A proline sits in a loop at one side of this binding site, offering a small, nonpolar ring next to a stretch of strands rich in glycine, alanine and threonine. The target is a CopC domain-containing protein from Nocardiaceae, possibly just one domain of it, and the binder is a 119-residue nanobody. All structures and binding outcomes here are model predictions, so experiments could tell a different story.

Target sequence: MHSSRGTLTIAALAGAASLALAPTATAATTYQITVVPPIGTVHANNLVTLGALVTPTPTGTDGSTPVELEITEPDGDVNTRTIPLTLGAGTAAIRTHEAGRYTVVFTYAPPNGTPAETTAQFDAVPSPGLGLGS

Starting nanobody: EVQLLESGGGLVQPGGSLRLSCAASGRISLIFVLAWFRQAPGKERELVSEITRNGVTNYADSVKGRFTISRDNSKNTLYLQMNSLKPEDTAVYYCNALLFGYGEFSFYWGQGTLVTVSS

Predicted complex (target, then binder):
């Protein structure tokens, strides 16, 4: 089932724009993280794929630095994941344990650039059937 | 899937100008980033310039102030205006598209167009 207007809400903040710091010498790069939202409805007790795009495309050791995710679940539990990048892009699957709002902080802290951070949120709806707590 | 076709390469003297074009076709609505890369003989392919879906541009330090990336969405064409060309700009230039669809990123490359800067 495909829906372009499901209950998924991703609030990708443009916070990196205010963090365009002057780099030192010629090596420091100011990166931005774009969150790419899941397509369709997100259900509890399921896998959801989150995407991250780092621009400009990181090279060298910056290109092998992953994006770090800190995921806060609706019940307050905090989990971490990483997104390895290929030409600045990557995905990670995370498991939704409960319905409600998830908050994900994406952090990119490469050795030759200024750290970047972006926050996104999405909502998971209850799973049909087995998710009803028999 | 996207097809990319570059044009506009050629032989030019130092200080000259060229404009490269990259026509995109196929599932172009999925494109998130369009970019120019180049590869000189014996070197690794390197990013020259990129432009995101929302119009943010980035340039390699070696080309800043000399090259300008742009796109024409009505023609689905990416451009690279190259001014003040130097012998070190000699390379095969490749168009690249980053797509996101169905939960995955994918990359597509053109065949390349040769730029030679020589007196």
């Amino acid at each position: 089932m495909h829906s372009s207007r499901g209950t998924l809400t991703i609030a990708a903040l443009a916070g990196a724009a205010s963090l365009a710091l002057a780099p030192t010498a010629t090596a420091a790069t100011t990166y931005q993280i774009t969150v790419v939202p899941p397509i369709g409805t997100v259900h509890a007790n399921n896998l959801v794929t989150l995407g991250a795009l780092v621009t400009p495309t990181p090279t060298g050791t910056d290109g092998s630095t992953p994006v770090e995710l800190e995921i806060t679940e609706p019940d307050g539990d905090v989990n971490t994941r990483t997104i390895p990048l290929t030409l600045g892009a990557g995905t990670a699957a995370i498991r939704t344990h409960e319905a409600g709002r998830y908050t994900v902080v994406f952090t990119y802290a490469p050795p030759n650039g200024t750290p970047a951070e972006t926050t996104a949120q999405f909502d998971a709806v209850p799973s049909p059937g087995l998710g009803l707590g028999s | 899937e996207v097809q990319l076709l570059e044009s506009g390469g050629g032989l030019v003297q130092p200080g000259g100008s060229l404009r490269l074009s990259c026509a995109a076709s196929g599932r172009i609505s999925l494109i998130f980033v369009l970019a120019w890369f180049r590869q000189a003989p014996g070197k690794e392919r390197e990013l020259v310039s990129e432009i995101t879906r929302n119009g943010v541009t980035n340039y390699a330090d070696s080309v800043k102030g000399r090259f300008t990336i742009s796109r024409d969405n009505s023609k689905n064409t990416l451009y690279l205006q190259m001014n003040s060309l130097k012998p070190e700009d000699t390379a095969v230039y490749y168009c690249n598209a980053l797509l996101f669809g169905y939960g995955e990123f994918s990359f597509y490359w053109g065949q390349g167009t040769l730029v030679t800067v020589s007196s």

Residues are numbered sequentially along each chain, without an antibody numbering scheme. Each design is made from, and compared with, the best one so far, called the template.

## Design 1: position 58

Does N58W increase predicted binding, decrease it or leave it unchanged?

Result: A large increase. Asn58, in the binder's CDR2, rests against that proline, the target's Pro56, and tryptophan keeps the same partner. Aromatic rings stack well on proline, so the broad indole probably covers it better than a small amide can. This design becomes the template.

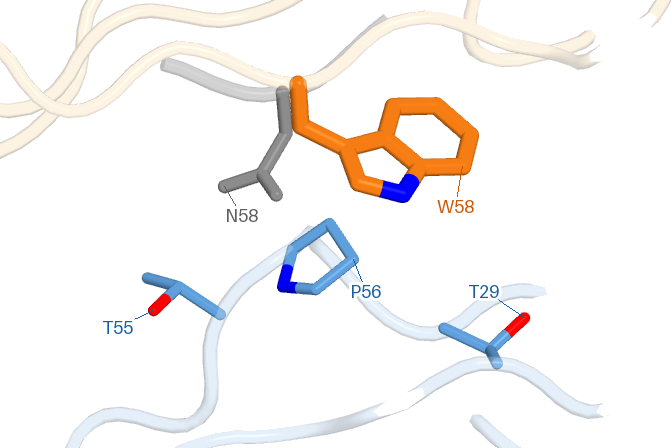
N58W near the target's Thr29, Thr55 and Pro56, with the old side chain gray, the new one orange and target residues blue. These views use one predicted model apiece and draw its polar contacts as dashes; some don't hold up in repeat predictions, and the text doesn't count them.

## Design 2: positions 58 and 107

Is W58N with F107S predicted to outperform the template?

Result: No, it underperforms badly. Asparagine returns to the target's Pro56, undoing the previous substitution. In CDR3, Phe107 lies against the target's Thr86, Leu87 and Ala89, while serine only grazes Leu87. Either change could contribute.

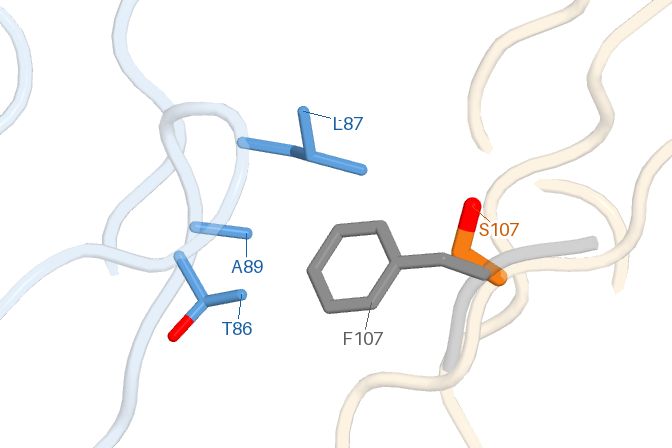
F107S beside the target's Thr86, Leu87 and Ala89.

## Design 3: positions 98 and 105

Would L98Y with F105I be expected to bind better or worse?

Result: Much worse. In the template's CDR3, Leu98 meets the target's Leu53 and Ala89, and Phe105 spreads across Val36, Gly51, Ala52, Ala89, Gly90 and Thr91. The variant cannot be placed reliably, so its contacts are unknown. Tyrosine may crowd one spot, or isoleucine underfill the other.

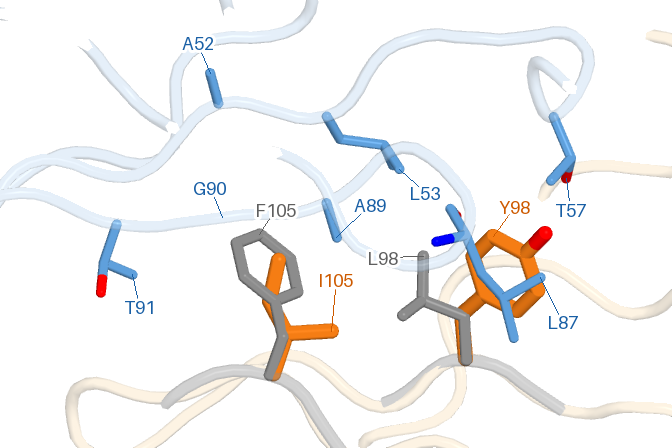
L98Y and F105I overlaid on the template's pose, near the target's Leu53, Ala89 and Gly90.

## Design 4: position 50

How does E50Y affect predicted binding?

Result: It decreases sharply. Glu50, in CDR2, leans on the target's Pro56 and hydrogen-bonds to both the backbone and side chain of Thr57. No dependable pose emerges with tyrosine, whose bulky ring probably cannot reproduce the carboxylate's bonds.

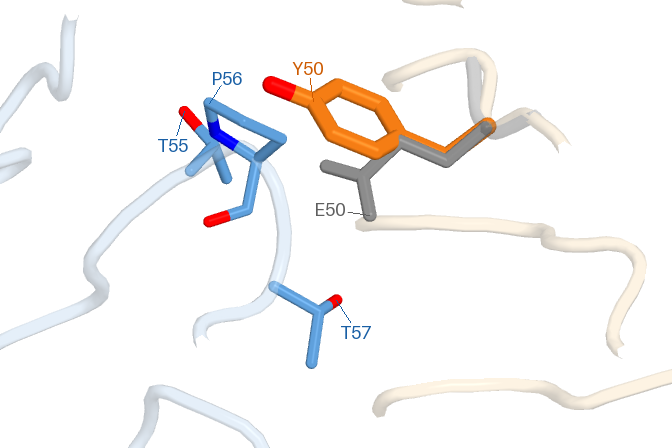
E50Y overlaid on the template's pose, beside the target's Thr55, Pro56 and Thr57.

## Design 5: positions 50 and 58

Does E50T with W58M beat the template in the model?

Result: No, it falls far short. Both binder residues grip the target's Pro56 loop. Threonine is shorter than glutamate and may not reach Thr57, while methionine has no ring to lay on Pro56. The pose is uncertain, so both explanations are tentative.

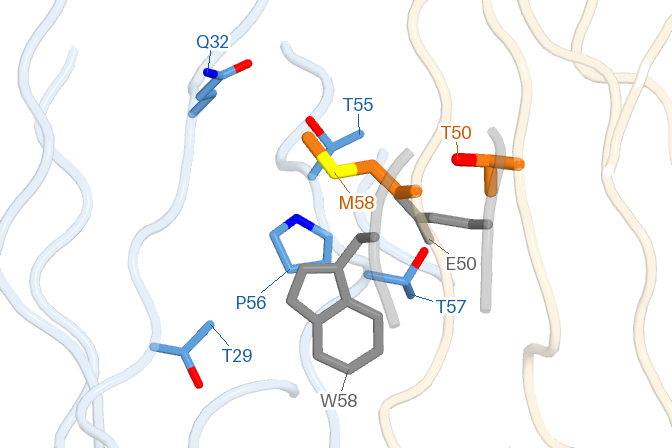
E50T and W58M near the target's Thr55, Pro56 and Thr57.

## Design 6: positions 58 and 107

Is predicted binding better or worse with W58R and F107Y?

Result: Far worse. Flexible, charged arginine replaces the ring on the target's Pro56, and tyrosine brings a hydroxyl toward nonpolar Leu87 and Ala89. The model finds no convincing pose, and the two effects cannot be separated.

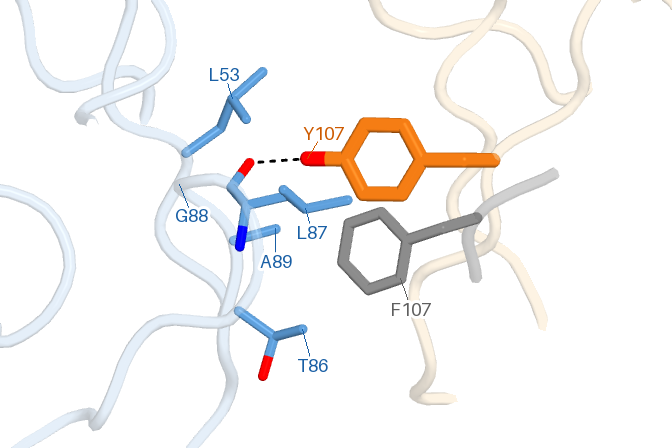
F107Y near the target's Thr86, Leu87 and Ala89.

## Design 7: positions 32 and 100

Do F32L and F100Y raise predicted binding, lower it or leave it alone?

Result: They raise it. In this template, CDR1's Phe32 only skims the target's Val36 and Leu53, whereas leucine settles against Leu53. In CDR3, Tyr100 keeps phenylalanine's contact with Val36. A snugger leucine-to-leucine fit is a plausible cause, though neither substitution is tested alone. Both join the template.

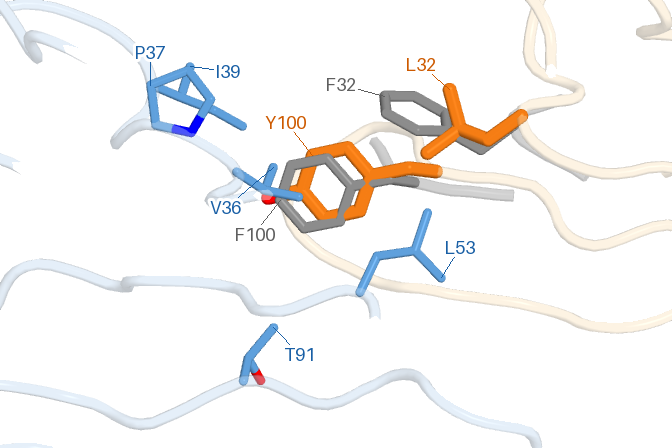
F32L and F100Y near the target's Val36, Ile39 and Leu53.

## Design 8: positions 98 and 107

Is L98M with F107L predicted to improve on the template?

Result: No, it is on par. Met98 keeps the target's Ala89 and trades Leu53 for Leu87, while the binder's Phe105 picks up Leu53. Leu107 holds only Leu87, giving up Thr86 and Ala89. These nonpolar side chains seem able to share out the surface differently at little net cost. The template stays.

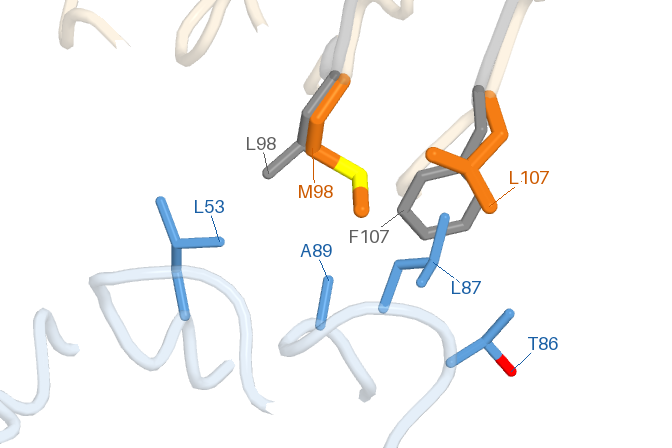
L98M and F107L beside the target's Leu53, Thr86, Leu87 and Ala89.

## Design 9: position 58

Would W58N alone be expected to bind better or worse?

Result: Much worse. Asparagine still touches the target's Pro56, and elsewhere the binder's Phe107 loses Ala89. This mirrors design 1 and suggests that how the proline is covered matters more than simply reaching it. The reversal could also account for design 2 by itself.

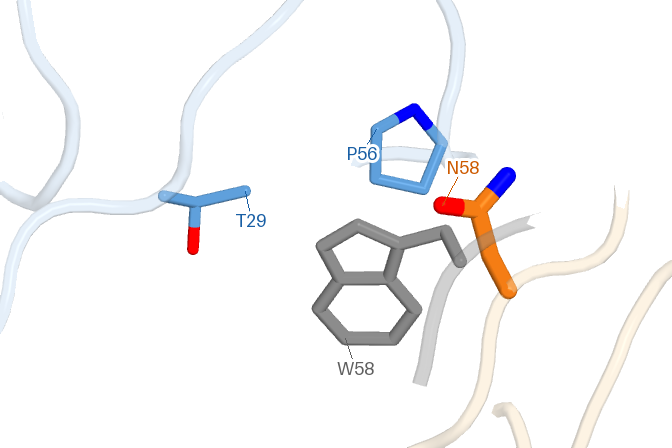
W58N beside the target's Thr29 and Pro56.

## Design 10: position 102

What does Y102F do to predicted binding?

Result: It is essentially unchanged. With or without its hydroxyl, this CDR3 ring only brushes the target's Ile39, so there seems little to gain or lose. The template keeps tyrosine.

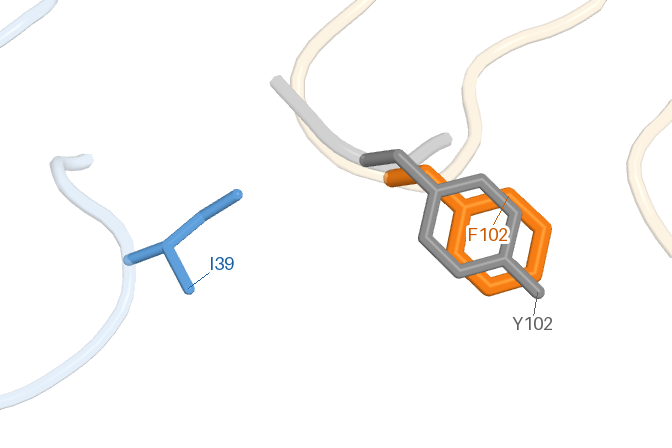
Y102F near the target's Ile39.

## Design 11: positions 50 and 107

Does E50V with F107Y outperform the template in the model?

Result: No, it does far worse. Valine's side chain cannot make glutamate's hydrogen bonds to the target's Thr57, and the pose is again unresolved. Design 4 makes position 50 a likely cause, but Tyr107, replacing the ring beside the target's Leu87, may contribute.

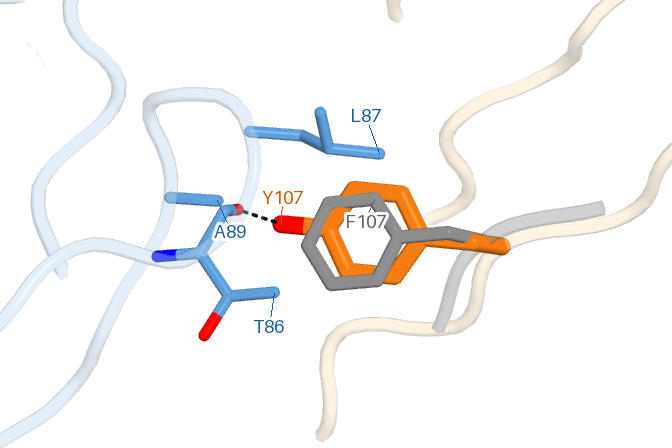
F107Y beside the target's Thr86, Leu87 and Ala89.

## Design 12: positions 33 and 102

Should V33L with Y102E give better or worse predicted binding?

Result: Neither, it is about the same. In CDR1, valine's light touch on the target's Leu53 and Thr55 becomes leucine's equally light touch on Thr55 and Thr57. Glu102 stays at the fringe of Ile39, where even a charge appears tolerable. Neither substitution is kept.

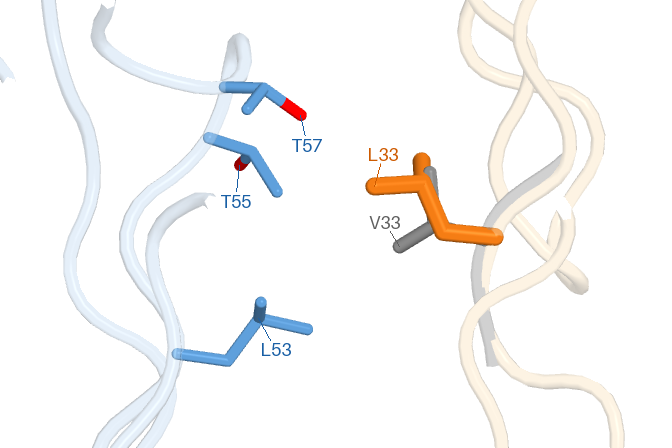
V33L near the target's Leu53, Thr55 and Thr57.

## Design 13: positions 98 and 105

Do L98M and F105L increase or decrease predicted binding, if either?

Result: They decrease it greatly. Met98 preserves leucine's contacts with the target's Leu53 and Ala89. Leu105 retains Ala89 and Gly90 but loses Val36 and Thr91. Since methionine was tolerated in design 8, suspicion falls on the smaller footprint at 105.

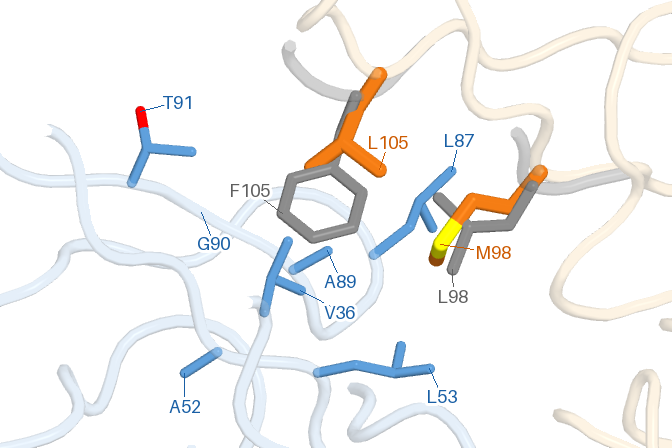
L98M and F105L near the target's Val36, Leu53, Ala89 and Thr91.

## Design 14: positions 103 and 107

Is G103E with F107A predicted to outperform the template?

Result: Yes, it does. Gly103, in CDR3, only hovers near the target's Ile39, Thr49 and Thr91, while glutamate lies against Thr49 and hydrogen-bonds to it. Ala107 gives up Thr86 and Ala89 and merely grazes Leu87, and the binder's Leu98 loses Leu53. The new bond may outweigh the lost packing, though the substitutions are not tested separately. Both enter the template.

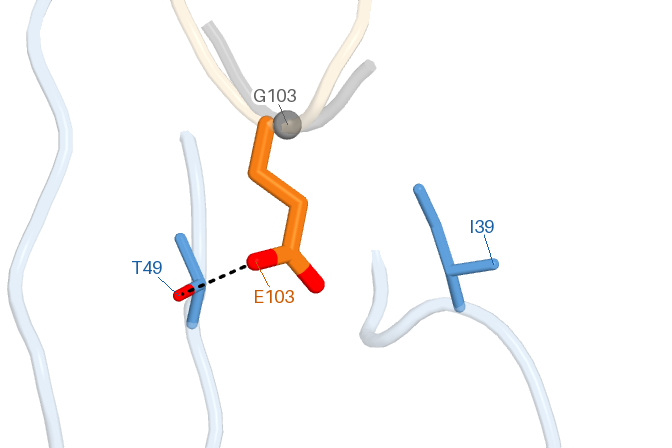
G103E beside the target's Ile39 and Thr49.

## Design 15: positions 100 and 105

Would Y100L with F105L be expected to bind better or worse?

Result: Far worse. Leu100 loses the target's Val36 and finds no lasting replacement, and Leu105 reaches only Ala89 and Gly90. The binder's Leu32 also comes away from Leu53, and its Glu103 from Thr49. Removing both rings seems to loosen the surrounding interface.

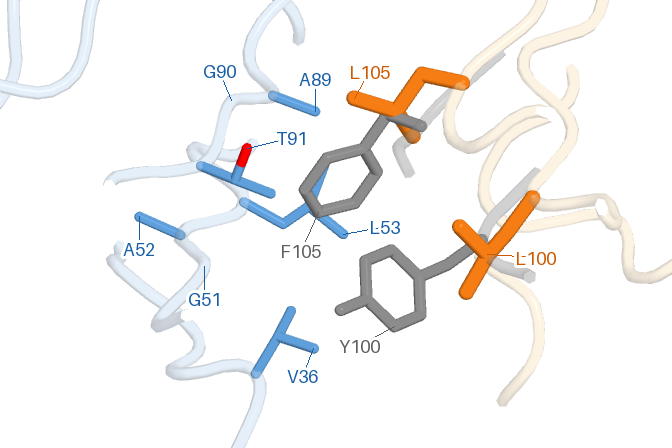
Y100L and F105L near the target's Val36, Ala89 and Gly90.

## Design 16: position 105

How does F105M change predicted binding?

Result: It decreases. Methionine holds the target's Ala89, Gly90 and Thr91 but loses Val36, Gly51 and Ala52. Glycines and alanines leave a shallow surface, which a flat ring probably spans better than a narrow chain. This substitution comes alone, so the loss traces to position 105.

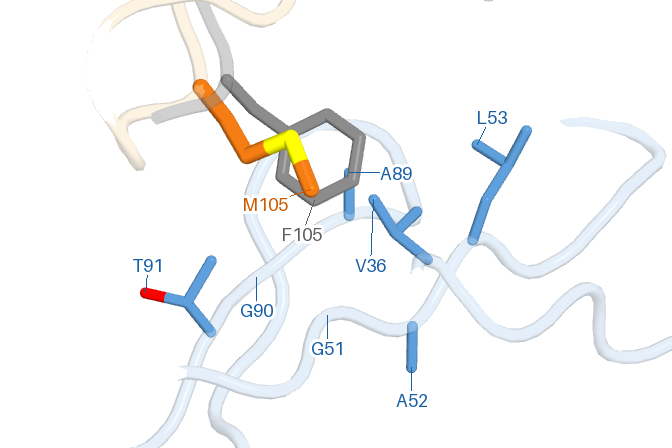
F105M near the target's Val36, Gly51, Ala52 and Ala89 to Thr91.

## Design 17: positions 98 and 105

Does L98V with F105L come out ahead of the template in the model?

Result: No, it trails far behind. The shorter Val98 has only glancing contact with the target's Leu53, Leu87 and Ala89. Leu105 drops Val36, Gly51 and Ala52, as methionine did. The binder's Tyr100 gains Ile39, but its Glu103 loses Thr49. Both smaller side chains may contribute.

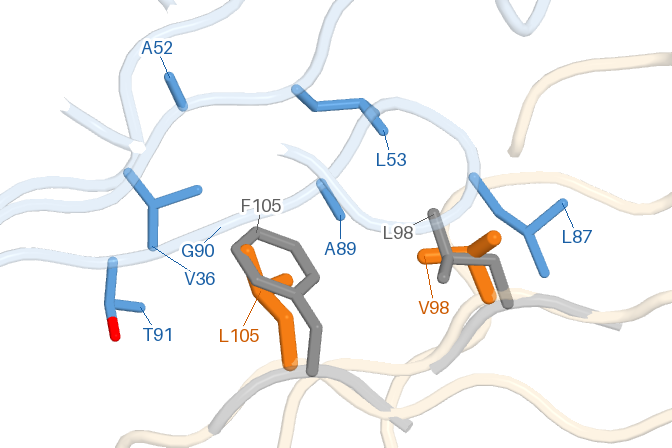
L98V and F105L near the target's Val36, Leu53, Ala89 and Thr91.

## What the target wants

Design 14 is the best overall. It carries F32L, N58W, F100Y, G103E and F107A, has a confidently modelled interface, and is predicted to bind far better than the starting nanobody.

Final nanobody: EVQLLESGGGLVQPGGSLRLSCAASGRISLILVLAWFRQAPGKERELVSEITRNGVTWYADSVKGRFTISRDNSKNTLYLQMNSLKPEDTAVYYCNALLYGYEEFSAYWGQGTLVTVSS

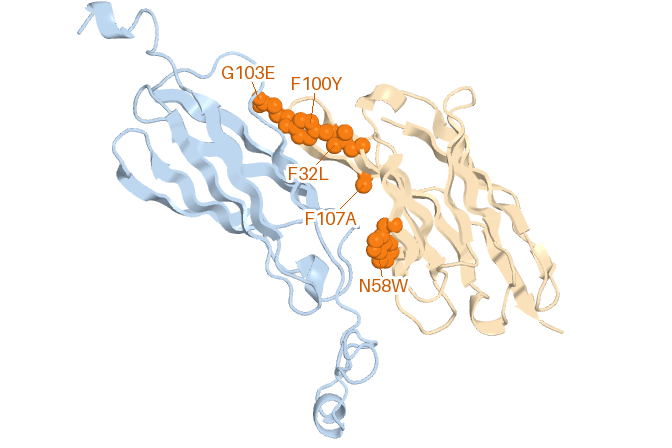
The final complex, with the target pale blue, the binder pale orange and side chains that differ from the start as orange spheres.

At the target's Pro56 loop, the predictions favor a large aromatic ring, the binder's Trp58, on the proline, with Glu50 hydrogen-bonding to Thr57. The framework's Phe37 and Leu47 also rest against that threonine.

Across the strands, they favor Phe105 spanning the target's Val36, Gly51, Ala52 and Ala89 to Thr91. Around it, the best design places an aromatic residue at 100 on Val36, leucine at 32 on Leu53 and leucine at 98 on Ala89. Glutamate at 103 adds a hydrogen bond to Thr49, though its benefit is seen only alongside F107A.

Binder positions 33 and 102 look more forgiving, and 107 can do without its ring. The changes to avoid are replacing Glu50 and trading the rings at 58 or 105 for non-aromatic side chains: every design that does so is predicted to bind worse.